Q: The target is the plasmid maintenance system killer protein from Alphaproteobacteria.

Target sequence: MREFQSFDRQGWKRLEILDAAMSLADLAGLPSNRLEALKGDRAGQYSVRINQQWRICFEWAASARGPSHVEIVDYH

Starting nanobody, numbered sequentially along the chain: QVQLVESGGGLVQAGGSLRLSCAASGYTDDFPKTGWFRQAPGKEREGVAAMFNRIGLALYADSVKGRFTISRDKGKNTVYLQMDSLKPEDTATYYCAAGSRAVAGDYFDQWGQGTQVTVSS

A: All structures and outcomes here come from computation, and none has been measured experimentally.

Q: The binder's Phe52, in CDR2, rests against the target's Trp12, Leu15, Glu16 and Asp19. Is the Phe52Ser variant a predicted gain, loss or neutral change for binding?

A: A large loss, and the variant has no reliable pose. Serine is probably too small and polar to cover the stretch of target helix beneath the ring.

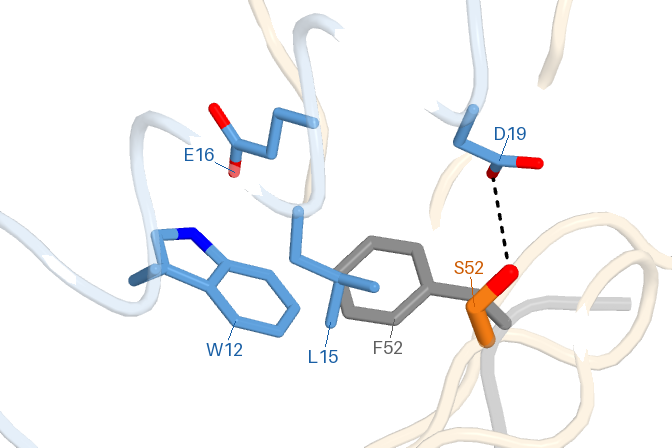
Phe52Ser beside the target's Trp12, Leu15, Glu16 and Asp19, with the old side chain gray, the new one orange and target residues blue. Only one of the repeated predictions is pictured each time, with dashes for its possible hydrogen bonds; a bond that most other predictions lack is treated as absent in the text.

Q: Asp106, in the binder's CDR3, touches the target's Met1 and Trp12. Up, down or flat: predicted binding after Asp106Asn?

A: Flat, so aspartate stays. The similarly sized asparagine keeps only the Trp12 contact, and the binder's Lys33 now touches that ring too. The negative charge seems to contribute little.

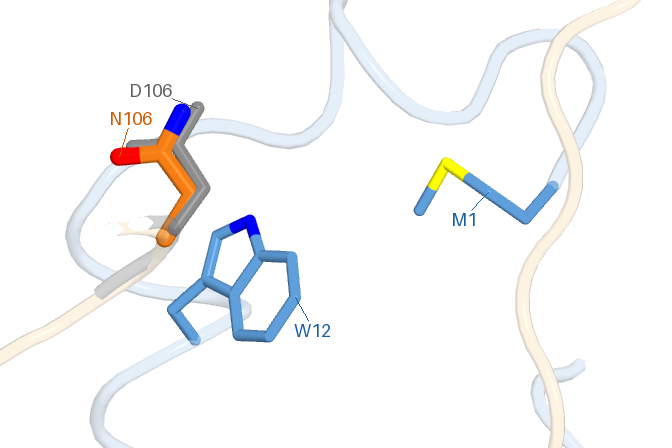
Asp106Asn with the target's Met1 and Trp12.

Q: The binder's Leu59, in CDR2, lies against the target's Phe7, Trp12 and Leu15. Is Leu59Arg expected to weaken binding?

A: Yes, greatly, and no dependable pose emerges. Burying a charge among three hydrophobic side chains is the likely cost.

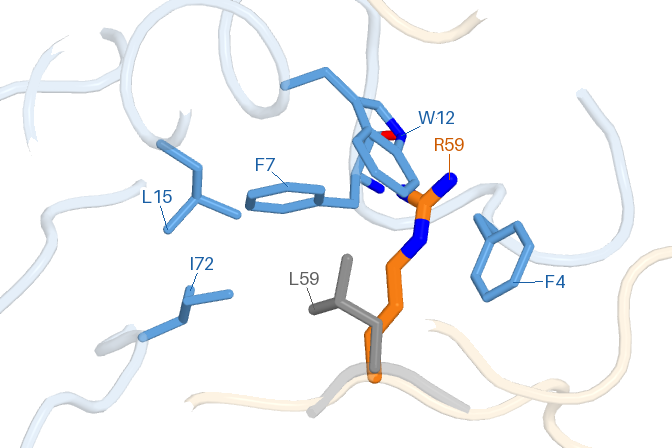
Leu59Arg, laid onto the earlier design's pose, with the target's Phe7, Trp12 and Leu15.

Q: Arg54, in the binder's CDR2, hydrogen-bonds to the target backbone at Asp19, Ala21 and Arg65 and also leans on Asp19. Is Arg54Phe a predicted gain, loss or neutral change?

A: A loss. Phenylalanine touches only the target's Gly66, although the binder's Ala50 and Phe108 settle against Trp12. The ring cannot donate hydrogen bonds, which probably leaves the backbone carbonyls without their partner.

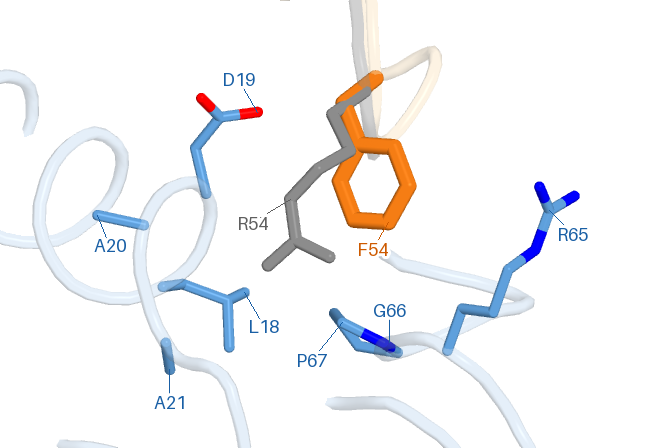
Arg54Phe with the target's Asp19, Ala21, Arg65 and Gly66.

Q: The binder's Phe108, in CDR3, just grazes the target's Trp12. Does modelled binding go up, down or stay flat after Phe108Leu?

A: Down. Leucine finds no lasting contact. The binder's Ala50 reaches Trp12, but its Asp106 leaves that ring and its Gly105 loses a hydrogen bond to the target's Glu16. Phe108 may help hold CDR3 in shape.

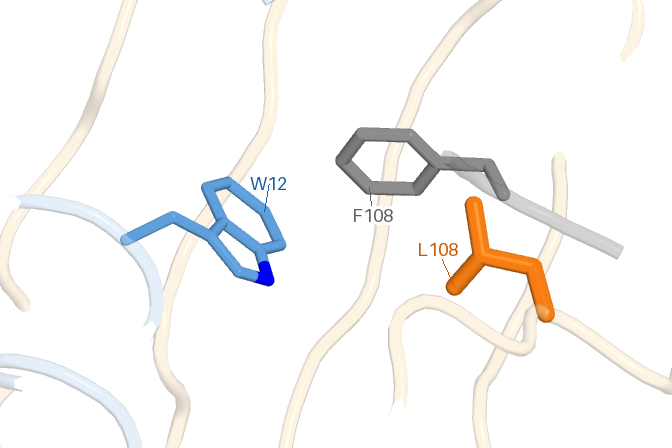
Phe108Leu with the target's Trp12.

Q: The working design still has Arg54 bonded to the target backbone. Is Arg54Tyr predicted to make it a weaker binder?

A: Yes, weaker, with an uncertain pose. A single hydroxyl on a rigid ring presumably cannot replace arginine's several donors on a flexible chain.

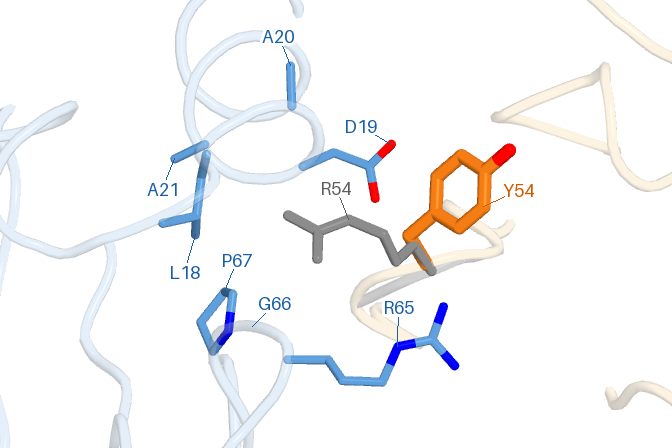
Arg54Tyr with the target's Asp19, Ala21 and Arg65.

Q: The backbone of the binder's Gly105, in CDR3, hydrogen-bonds to the target's Glu16. How would you label Gly105Trp for predicted binding: gain, loss or neutral?

A: Loss. Tryptophan keeps that bond and adds contacts with the target's Arg9, Trp12 and Lys13, so the contacts don't explain the result. Perhaps the loop needs glycine's small size or backbone freedom.

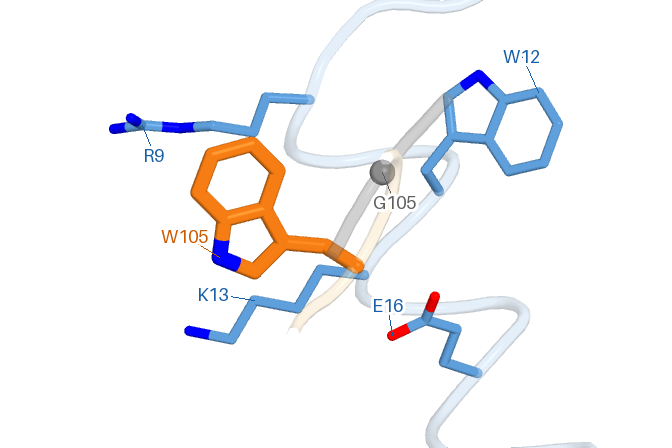
Gly105Trp with the target's Arg9, Trp12, Lys13 and Glu16.

Q: Leu57, in the binder's CDR2, sits against the target's Leu15, Val70 and Ile72. Up, down or flat: expected binding after Leu57Phe?

A: Up, and this becomes the working design. Phenylalanine keeps all three contacts and extends to the target's Glu71. The binder's Lys33 gains contact with Trp12, while its Arg54 stops leaning on Asp19. The broader ring likely fills the hydrophobic patch between helix and strand more fully.

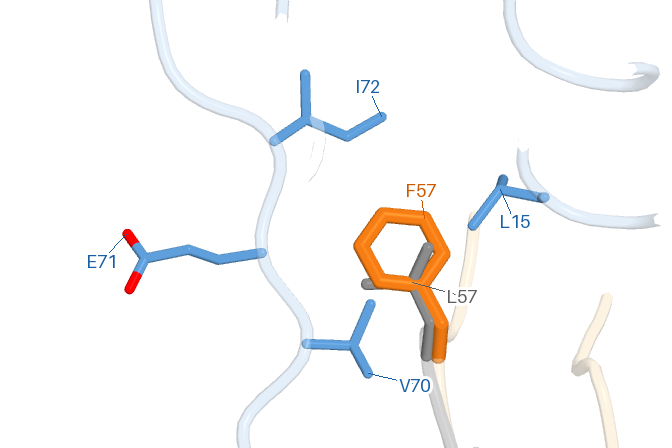
Leu57Phe with the target's Leu15, Val70, Glu71 and Ile72.

Q: The binder's Lys33, in CDR1, touches the target's Trp12 and forms a salt bridge with Glu16. Arg54 and Phe57 sit as just described. Are Lys33Arg, Arg54Tyr and Phe57Tyr together predicted to weaken binding?

A: Yes, they weaken it. Arg33 keeps the bridge but leaves Trp12, and Tyr57 loses Glu71. Tyr54 touches the target's Asp19 and Arg65, but hydrogen-bonds only to Asp19, through its own backbone. The binder's Gly105 also loses its bond to Glu16. Arg54Tyr is unfavorable alone and may contribute, but the blame cannot be divided.

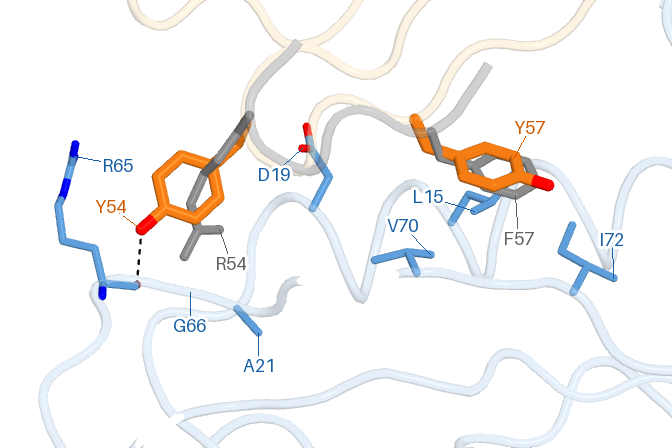
Arg54Tyr and Phe57Tyr with the target's Leu15, Asp19, Arg65, Val70 and Ile72.

Q: Ala102, in the binder's CDR3, has no consistent contact with the target. Is Ala102Arg a computed gain, loss or neutral change for binding?

A: A gain, and it joins Phe57 in the working design. Arginine lies against the target's Asp19 and Ala20 and forms a salt bridge with Asp19. The binder's Ala104 gains a backbone hydrogen bond to Glu16, and Lys33 and Ala50 add packing against Glu16 and Trp12, respectively. A long, positive side chain seems to suit this acidic part of the helix, which alanine cannot reach.

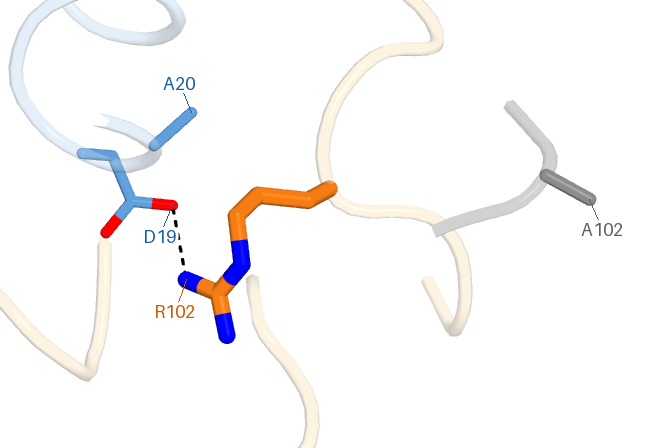
Ala102Arg with the target's Asp19 and Ala20, the old binder laid onto the new pose.

Q: The binder's Asp30, in CDR1, makes no lasting contact. Its Ile55, in CDR2, touches the target's Leu18, Asp19, Pro67 and Val70, and its Asp106 now touches Trp12 and bonds to the backbone of Glu3. Up, down or flat: predicted binding after Asp30Asn, Ile55Leu and Asp106Arg?

A: Up, and all three enter the working design. Asn30 still makes no steady contact, and Leu55 keeps the same neighbors. Arg106 hydrogen-bonds to the target backbone at Phe7 and lies against Trp12 and Arg9, despite sharing Arg9's charge. Several binder contacts with the target's Glu3 and Phe4 disappear. Arginine's reach may help, but no replacement can be credited individually.

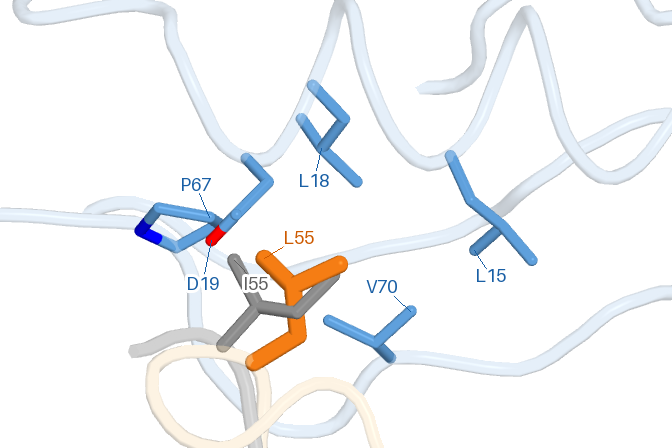
Ile55Leu with the target's Leu18, Asp19, Pro67 and Val70.

Q: The binder's Lys33 now rests on the target's Trp12 and Glu16 and keeps its salt bridge to Glu16. Is Lys33Arg alone expected to make a weaker binder?

A: Yes, much weaker. Arginine retains the bridge and the Trp12 contact, but the pose shifts. The binder's Arg102 loses its bridge to the target's Asp19, and Ala104 its bond to Glu16. The bulkier tip may fit poorly with the surrounding CDR3 as it stands.

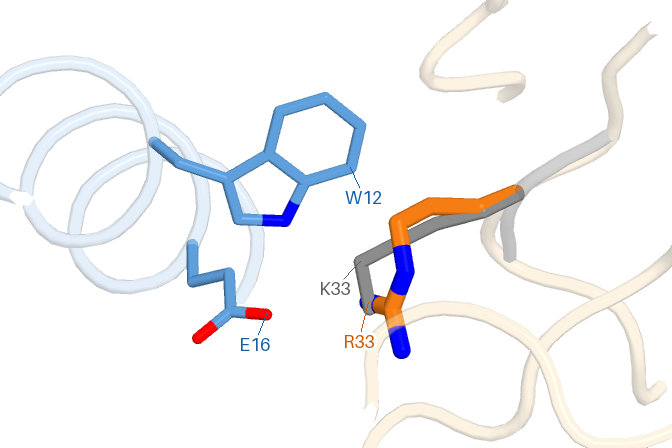
Lys33Arg with the target's Trp12 and Glu16.

Q: The binder's Gly105 now makes backbone hydrogen bonds to the target's Trp12 and Glu16. Gain, loss or neutral: what is predicted for Gly105Ser?

A: A large loss. Serine only brushes those residues and makes neither bond. The binder's Lys33 and Arg102 also lose packing against Glu16 and Asp19, respectively. With both tryptophan and serine unfavorable, this close approach to the helix probably depends on glycine.

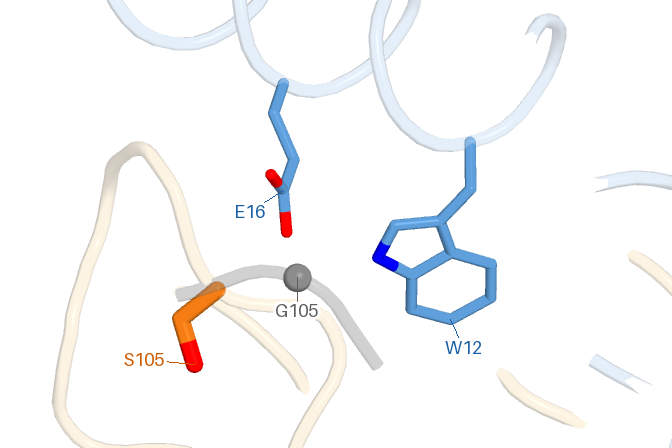
Gly105Ser with the target's Trp12 and Glu16.

Q: In the binder's CDR3, Gly99 has no stable contact and Val103 skims the target's Glu16 and Ala20. Lys33 still touches Trp12 and bridges to Glu16. Up, down or flat: modelled binding after Lys33Arg, Gly99Ala and Val103Ser?

A: Flat, so the working design is unchanged. Arg33 touches Trp12 and bridges to both Glu16 and Asp19, Ala99 makes no steady contact, and Ser103 grazes Glu16. The binder's Phe37 gains the target's Glu3 and Phe4, while Leu59 loses Leu15. Since Lys33Arg alone is so costly, the CDR3 replacements may together accommodate it.

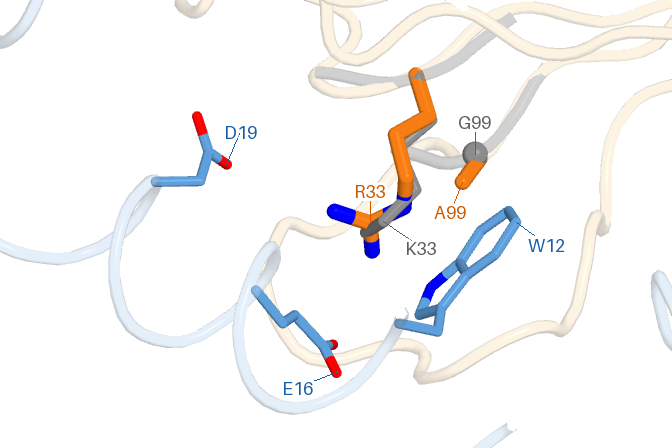
Lys33Arg and Gly99Ala with the target's Trp12, Glu16 and Asp19.

Q: The binder's Ala50, in CDR2, touches the target's Phe7 and Trp12. Phe57 covers Leu15, Val70, Glu71 and Ile72, and Gly105 bonds to Trp12 and Glu16. Are Ala50Ile, Phe57Leu and Gly105Ser predicted to weaken binding?

A: Yes, severely. Ile50 trades Phe7 for the target's Phe4, Leu57 loses Glu71, and Ser105 has no lasting contact. The binder's Lys33, Leu59 and Arg102 each lose some packing too. Gly105Ser alone could account for the drop, and Phe57Leu undoes an earlier gain, so Ile50's effect is unknown.

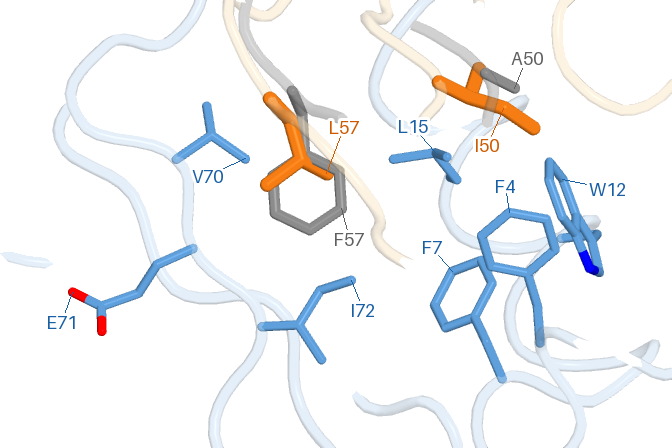
Phe57Leu and Ala50Ile with the target's Phe4, Phe7, Trp12, Leu15, Val70, Glu71 and Ile72.

Q: The binder's Val103 makes only glancing contact with the target's Glu16 and Ala20. Is Val103Ser alone a predicted gain, loss or neutral change?

A: A loss. Serine has no steady contact, and neighboring Arg102 loses its salt bridge to the target's Asp19. The binder's framework picks up contacts with the target's Glu3, Phe4 and Ser6. Valine may help position this version of CDR3, although the variant that also has Arg33 and Ala99 tolerates serine.

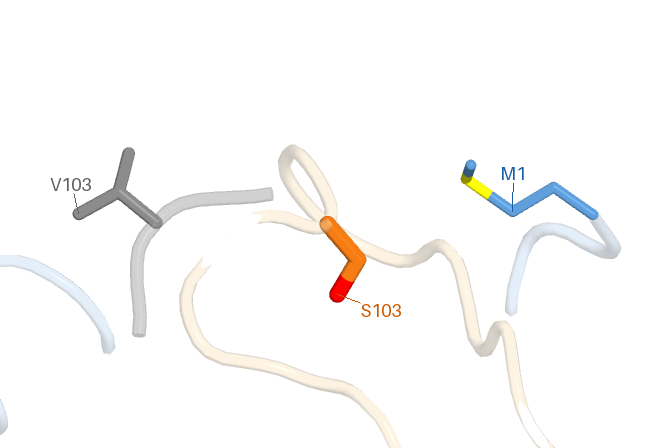
Val103Ser with the target's Met1, the old binder laid onto the new pose.

Q: Which design comes out best overall?

A: The working design, carrying Asp30Asn, Ile55Leu, Leu57Phe, Ala102Arg and Asp106Arg. It is predicted to bind far better than the starting nanobody, with a confidently modelled interface.

Final sequence: QVQLVESGGGLVQAGGSLRLSCAASGYTDNFPKTGWFRQAPGKEREGVAAMFNRLGFALYADSVKGRFTISRDKGKNTVYLQMDSLKPEDTATYYCAAGSRRVAGRYFDQWGQGTQVTVSS

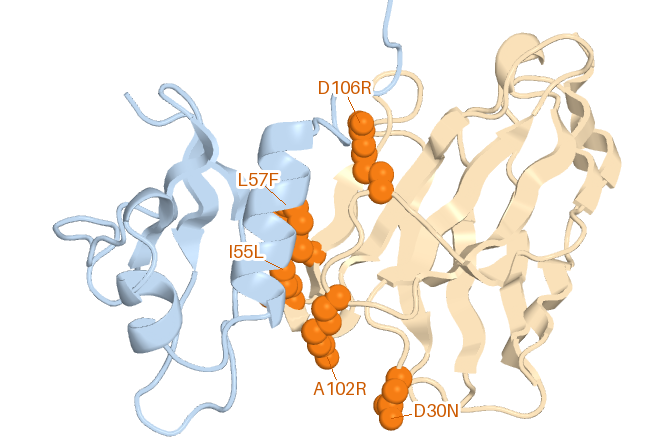
The whole final complex, with the target pale blue, the binder pale orange and side chains that differ from the start as orange spheres.

Q: What does this target want from a binder?

A: The predictions favor hydrophobic CDR2 side chains over the target's Phe7, Trp12, Leu15, Val70 and Ile72: phenylalanine at binder positions 52 and 57, and leucine at 59. Around them, they favor Arg54 donating hydrogen bonds to the target backbone, and Lys33 and Arg102 pairing with the target's Glu16 and Asp19.

In the binder's CDR3, they favor Gly105 close against the helix, with Val103 and Phe108 apparently supporting the loop. Asn30, Leu55 and Arg106 are supported only as a group.

The predictions argue against serine at binder position 52, a buried charge at 59, aromatic rings at 54, side chains at 105, and lone replacements such as Lys33Arg or Val103Ser that cost Arg102 its salt bridge.